Biochemist: The target is a CR-type domain-containing protein from Bacteroidota, with this sequence: MNVKINCAFCNGTGIDPFGLLSSISKCQVCKGSKLVDIKEPFISCVYCSGSGENKLGARVPCIVCGGKGNNNVHNKIDCNQCKGTGNGSDYLPCTLCGGIGLK

The starting minibinder is: NKIEKYLEFSEMYNNGERNIEEIIEKLEEFLELFEKEGPENEDEKIIYEIFKRLYKKYKKELQ

The predicted pose of the binder on its target:
């Protein structure tokens, strides 16, 4: 069941926080709606720490959560490869859990 | 365009089942786009490098 939550990437403004297309262009994650759909149950994205931003230096949404700031999870077992961090050895998303930190 | 493909990849990641073979196929599609059109700015260069590295990691897991 999908619910609507605040879009983390634009922090609910509906505006692209980096102005990649223009200084007033719509947020590419929520398309200006300020909200995103997510399946329950969900938790804050451990990979981006809930920010919805790419942590590797690009001014784009987080690759793991897509800018939502949260991830849908079905299990609550910490990923033993990344130890719940969502990070691989080179700070890319963990390939076992996909960066979610749970499996 | 390239950002849209980036978001499509993230959506697949987010929507549950993570089939390694599907992830690799999607990464190949994305990388093919970058090889044909090239990154157009610094952010796209970073994204391209991220996906190249991620592709290599997933390919290793198939062995």

Structural biologist: All the structures and binding outcomes here are computed rather than measured.

Biochemist: What do S10E and N14F do together in the binder's first helix?

Structural biologist: They are predicted to be strongly deleterious. Binder S10 hydrogen-bonds to the backbone of target I63, while N14 bonds to target N71 and the backbone of V64 and C65. The variant cannot be placed reliably on the target. Larger side chains may not fit so close to its backbone, though either substitution could be responsible.

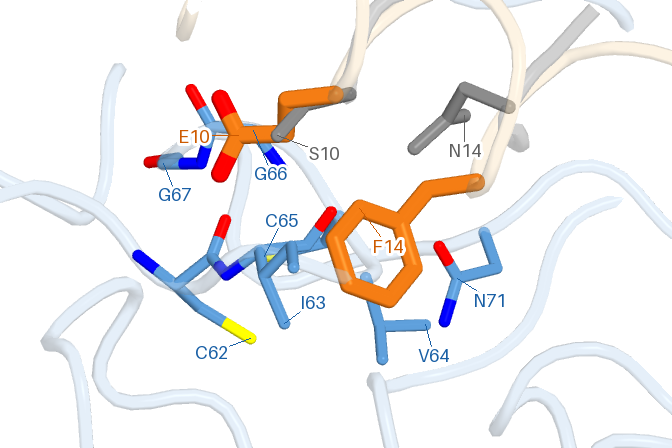
S10E and N14F are overlaid on the reference pose near target I63, C65 and N71, with old side chains gray, new ones orange and target residues blue. Only one of the repeated predictions is pictured each time, with dashes for its possible hydrogen bonds; the description keeps to bonds found in a majority of the models.

Biochemist: How about D43E, I47F, F51N and R53K in helix 3?

Structural biologist: That set is predicted to be deleterious. Binder E43 keeps the salt bridge to target R59 but loses the bond to its backbone. F47 and N51 only graze target V60 and I63, where their predecessors packed, and K53 lacks arginine's salt bridge to target D90. Binder Y6 also loses contacts, so the cost may be shared.

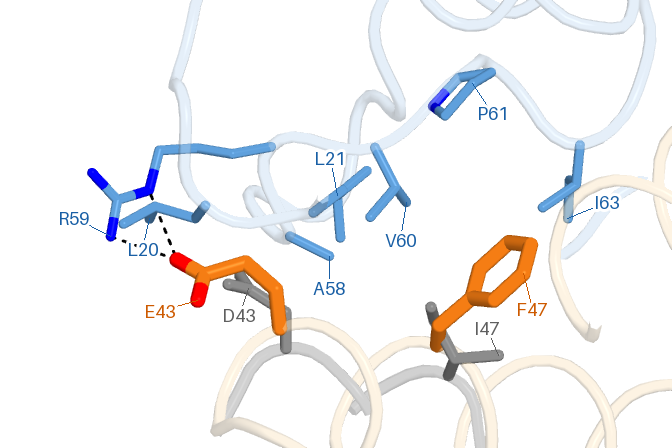
D43E and I47F appear beside target L20, R59 and V60.

Biochemist: And R53K paired with S10A?

Structural biologist: The prediction is neutral. Alanine gives up the hydrogen bond to target I63 but still rests against it, and lysine loses the bridge to target D90 while staying against L92. Neither polar link seems essential.

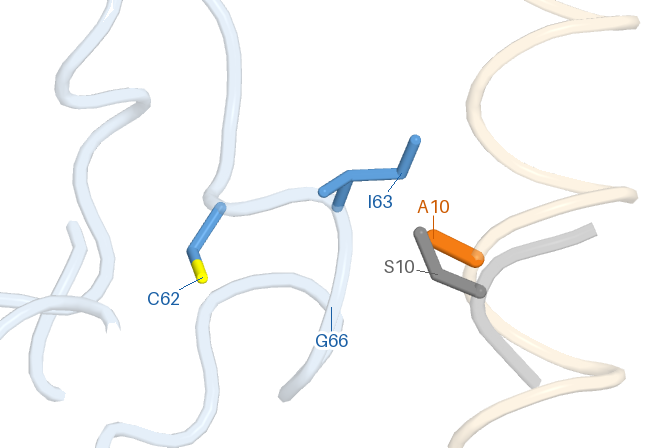
S10A is shown with target C62, I63 and G66.

Biochemist: What if S10E comes with N14E?

Structural biologist: This is predicted to be highly deleterious, and no convincing binding arrangement emerges. Glutamate is longer than either original side chain and cannot donate hydrogen bonds to backbone carbonyls. Both variants containing S10E fare badly, but both also change binder position 14, so the cause remains unresolved.

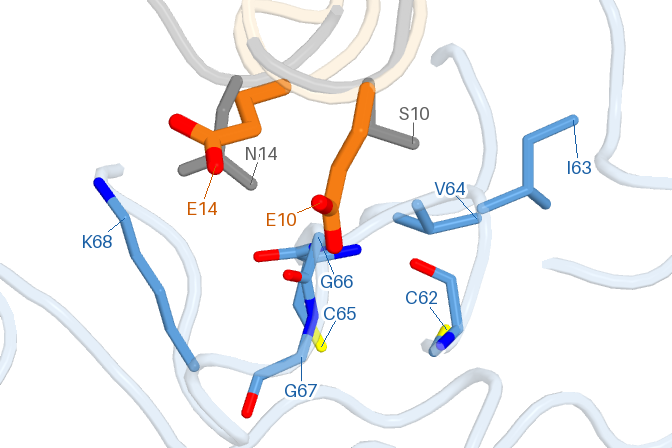
S10E and N14E are laid onto the reference pose near target I63, C65 and K68.

Biochemist: Suppose S10A and Y13L in helix 1 join I47V and I50Q in helix 3?

Structural biologist: Together they are predicted to be neutral. Binder A10 and L13 only brush the target loop around I63, while V47 preserves packing on target V60. Q50 still lies against target L56 and L92 and adds a hydrogen bond to N54. Small gains and losses may cancel.

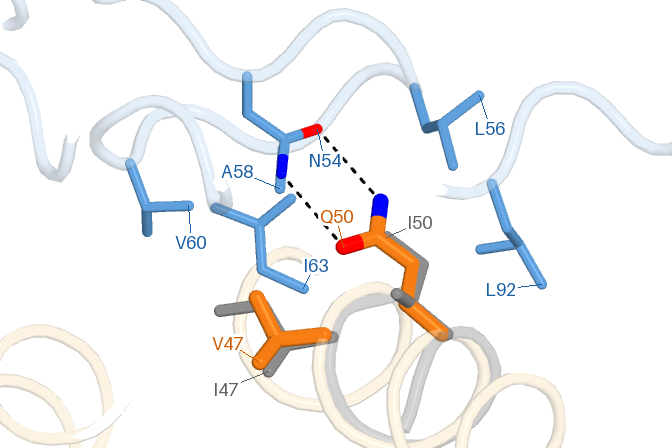
I50Q and I47V are drawn with target N54, L56, V60 and L92.

Biochemist: What about Y13L with E61R, near the end of helix 3?

Structural biologist: That pair is predicted to be beneficial, and it replaces the starting design as the reference. Binder E61 hydrogen-bonds to target T95, whereas the longer arginine reaches Q81 and lies along T95 and L96. Leucine at 13 makes lighter contact with target G98 than tyrosine does, while binder I3 and L7 gain packing. Arginine's reach is a plausible explanation, but its effect is not isolated.

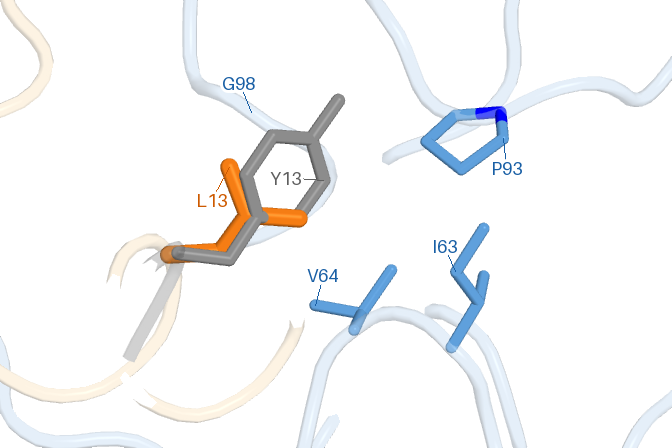
Y13L is shown near target I63, V64, P93 and G98.

Biochemist: On that reference, what does R18Q do in the loop after helix 1?

Structural biologist: It comes out neutral in the prediction, so arginine stays. Glutamine keeps the packing against target C97 but drops the hydrogen bond to its backbone. That bond and the positive charge seem dispensable in this setting.

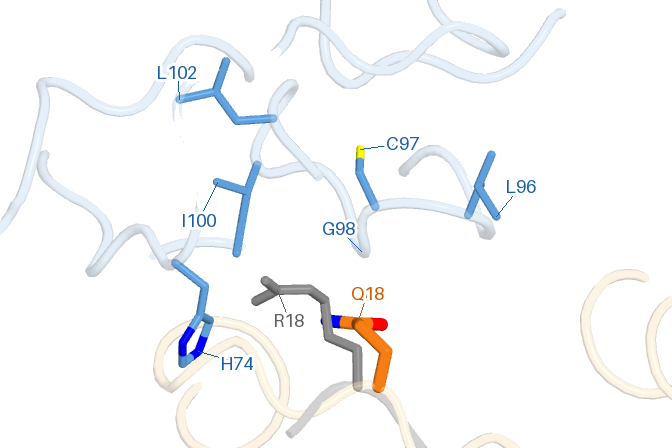
R18Q appears with target L96, C97 and I100.

Biochemist: How do I3K and L7K in helix 1 fare with D43Q and I50V?

Structural biologist: They are predicted to be severely deleterious, leaving no dependable model of the complex. In the reference, binder I3, L7 and I50 cover target V60, P61 and L56, and D43 pairs with target R59. Putting lysines on nonpolar patches could hurt, as could removing that salt bridge.

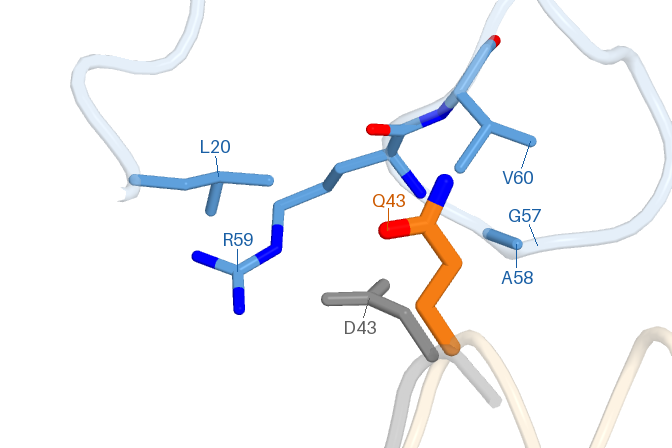
D43Q is superimposed on the reference pose beside target A58, R59 and V60.

Biochemist: And I50T, L54R, Y58F and R61H, all along helix 3?

Structural biologist: A strongly deleterious effect is predicted, with the binder's placement uncertain. Reference I50 meets target L56, L54 sits at the edge of target I63 and L92, and Y58 and R61 lean on target T95. Arginine at 54 may force charge into a largely nonpolar space, and histidine may fall short of target Q81, but these effects cannot be separated.

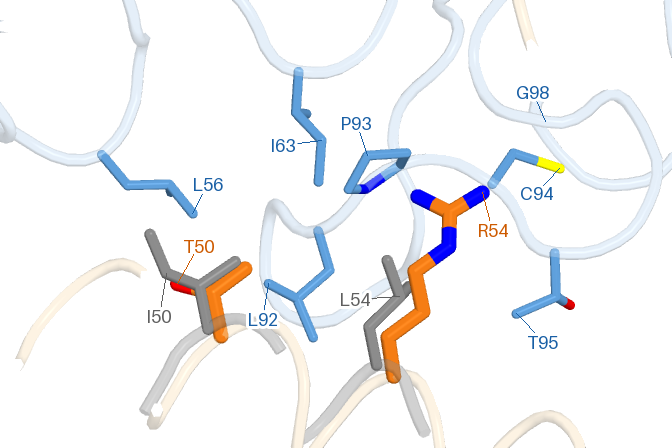
I50T and L54R are shown among target L56, I63, L92 and T95.

Biochemist: What happens with N15Q alone?

Structural biologist: It is predicted to be neutral and is not kept. Binder N15, late in helix 1, only skims target K39, N72 and H74, and glutamine skims just H74. Such a peripheral position probably has room for either amide.

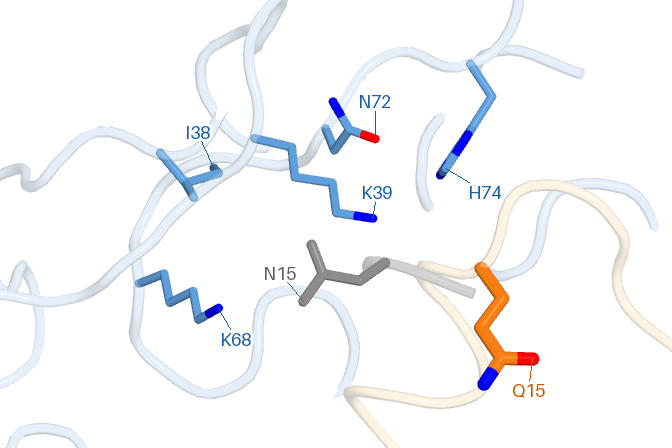
N15Q is drawn beside target K39, N72 and H74.

Biochemist: And next door, N14S?

Structural biologist: This substitution is predicted to be beneficial and joins the reference. Going into this variant, binder N14 hydrogen-bonds to target N71 and the backbone of N70 and N72. Serine keeps a bond to N71, and its own backbone now bonds to that of N72. The smaller side chain may let the main chains settle together. Binder R18 also gains a bond to the backbone of target L102.

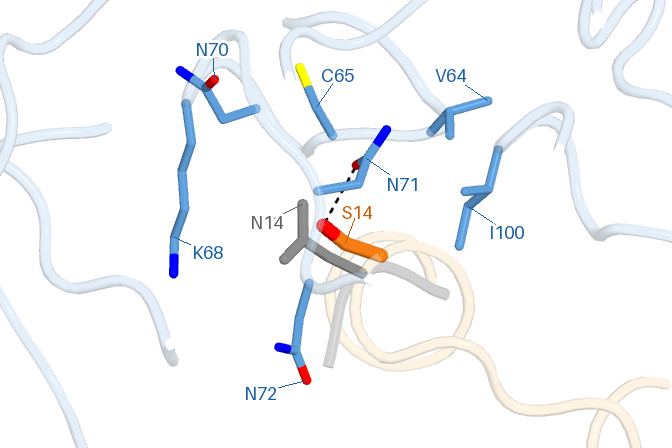
N14S appears with target N70, N71 and N72.

Biochemist: What comes of adding S10A, I47V, R53K and R61M?

Structural biologist: The predicted effect is neutral, so the reference stands. The binder loses polar links to target I63, D90 and Q81, but V47, K53 and M61 maintain packing on target V60, L92 and T95. New bonds from binder R18 to the target backbone at L96 and C97 may compensate. Arginine at 61 is apparently replaceable in this combination.

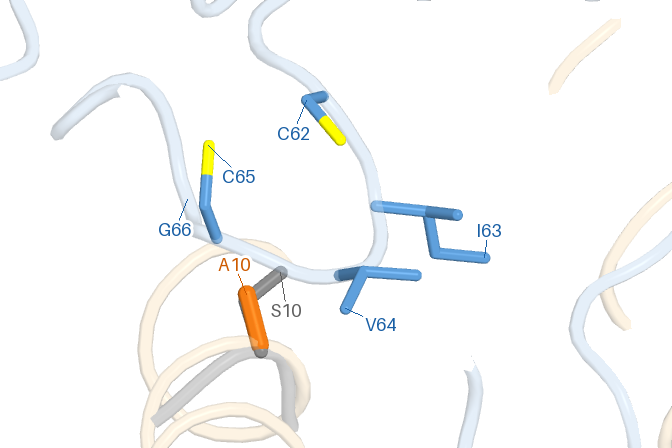
S10A is shown against the target stretch from C62 to G66.

Biochemist: How about F9L in helix 1 with I50E?

Structural biologist: That variant is predicted to be strongly deleterious. Leucine loses phenylalanine's packing on target I63. E50 stays against target L56 and hydrogen-bonds to N54, but it puts a charge beside a nonpolar side chain, which may be costly. Glutamine makes similar contacts without the charge in the earlier neutral variant. Farther away, binder S14 loses its bonds to target N71 and N72, and binder E11 its salt bridge to target K68.

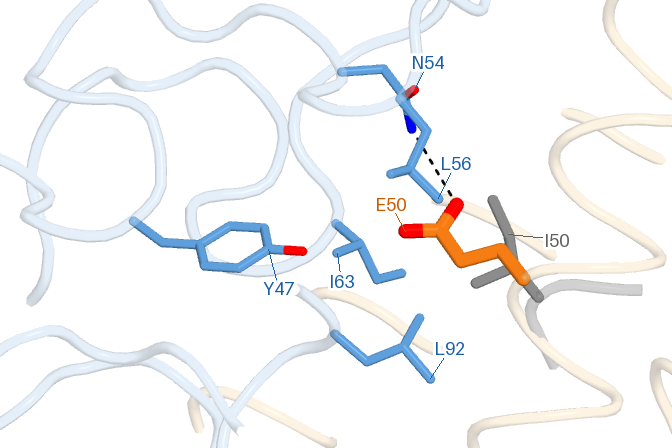
I50E is drawn with target N54, L56 and L92.

Biochemist: What if F9L comes with N1S, F30I and K57R instead?

Structural biologist: This combination is predicted to be beneficial, and all four substitutions carry forward. In helix 3, binder K57 simply rests against target D90 and T95, whereas arginine forms a salt bridge with D90. That may drive the gain, though no variant isolates it. Binder positions 1, at the terminus, and 30, in helix 2, make no lasting target contact before or after. L9 again lets go of target I63, which points toward I50E as the larger problem in the previous variant.

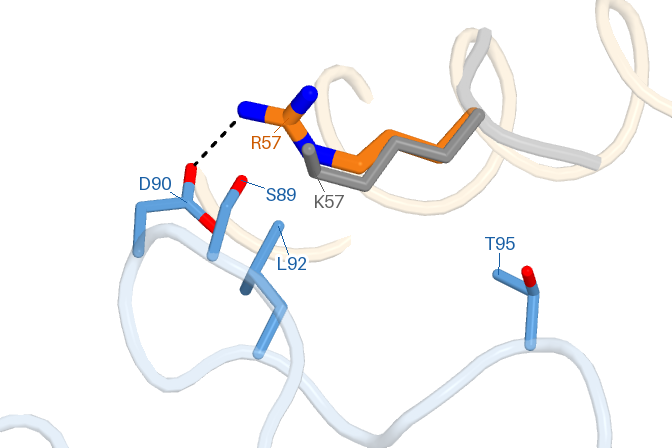
K57R appears beside target S89, D90, L92 and T95.

Biochemist: What does L7M do in helix 1?

Structural biologist: It is predicted to be highly deleterious. Methionine sits against target P61 and G66 just as leucine does, so the local contacts do not explain it. The bridge from binder E11 to target K68 disappears, as does the backbone bond from binder S14 to target N72. Perhaps branched leucine positions the helix better.

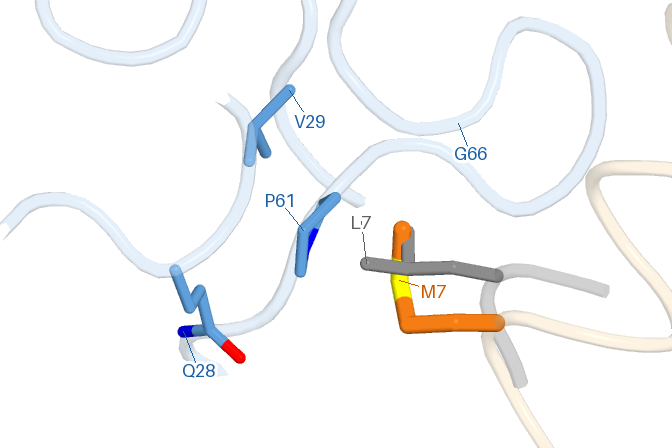
L7M is shown with target Q28, V29, P61 and G66.

Biochemist: And L7M together with L31I in helix 2?

Structural biologist: Again the prediction is strongly deleterious. Binder position 31 has no persistent target contact with either side chain. M7 still meets target P61 and G66, and the bridge to target K68 is again missing. Given its effect alone, L7M is the likely cause.

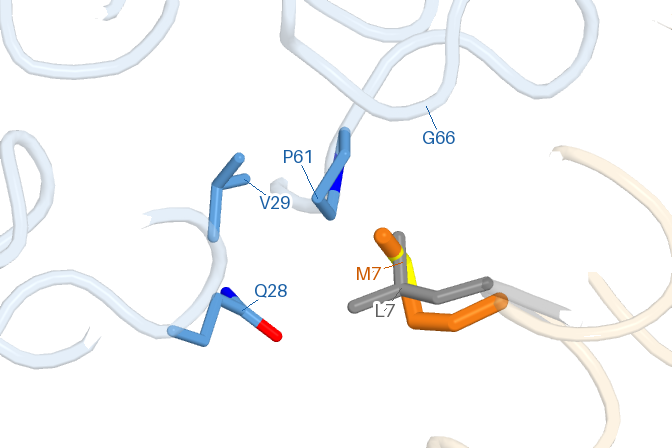
L7M in this variant is drawn near target Q28, V29, P61 and G66.

Biochemist: Which design comes out best overall?

Structural biologist: The one carrying N1S, F9L, Y13L, N14S, F30I, K57R and E61R. It is predicted to bind far better than the start, with a confidently modelled interface. Its sequence is: SKIEKYLELSEMLSNGERNIEEIIEKLEEILELFEKEGPENEDEKIIYEIFKRLYKRYKKRLQ

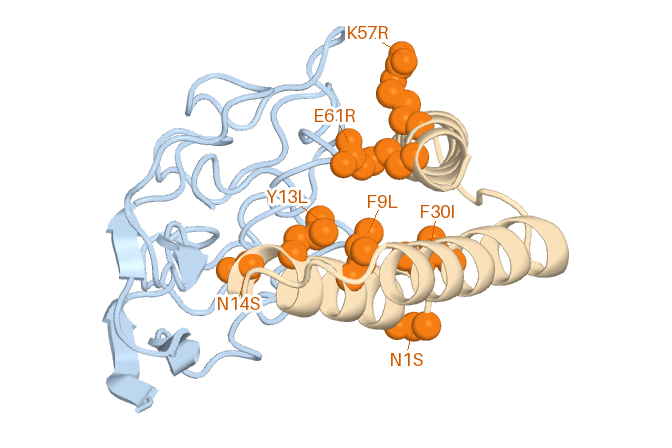
The whole final complex shows the target in pale blue and the binder in pale orange, with side chains that differ from the start as orange spheres.

Biochemist: So what does this target want from a binder?

Structural biologist: The predictions favor two helices that cover its nonpolar loop residues, with polar links around them. On helix 1, binder I3, Y6 and L7 gather around target P61, with leucine clearly preferred to methionine at 7. Small residues suit the positions facing the target backbone: serine or alanine at 10, and serine at 14. Binder E11 pairs with target K68, a link missing from several poor variants.

On helix 3, the predictions favor aliphatic side chains at 46, 47 and 50 against the target stretch from L56 to V60. Binder D43 and R57 complement the charges of target R59 and D90, while binder Y58 and a long side chain at 61 cover target T95. Binder positions 15 and 18 tolerate glutamine.

The predictions argue against bulky or acidic residues at 10 and 14, and against charges at 3, 7, 50 and 54, although those warnings all come from variants with several substitutions.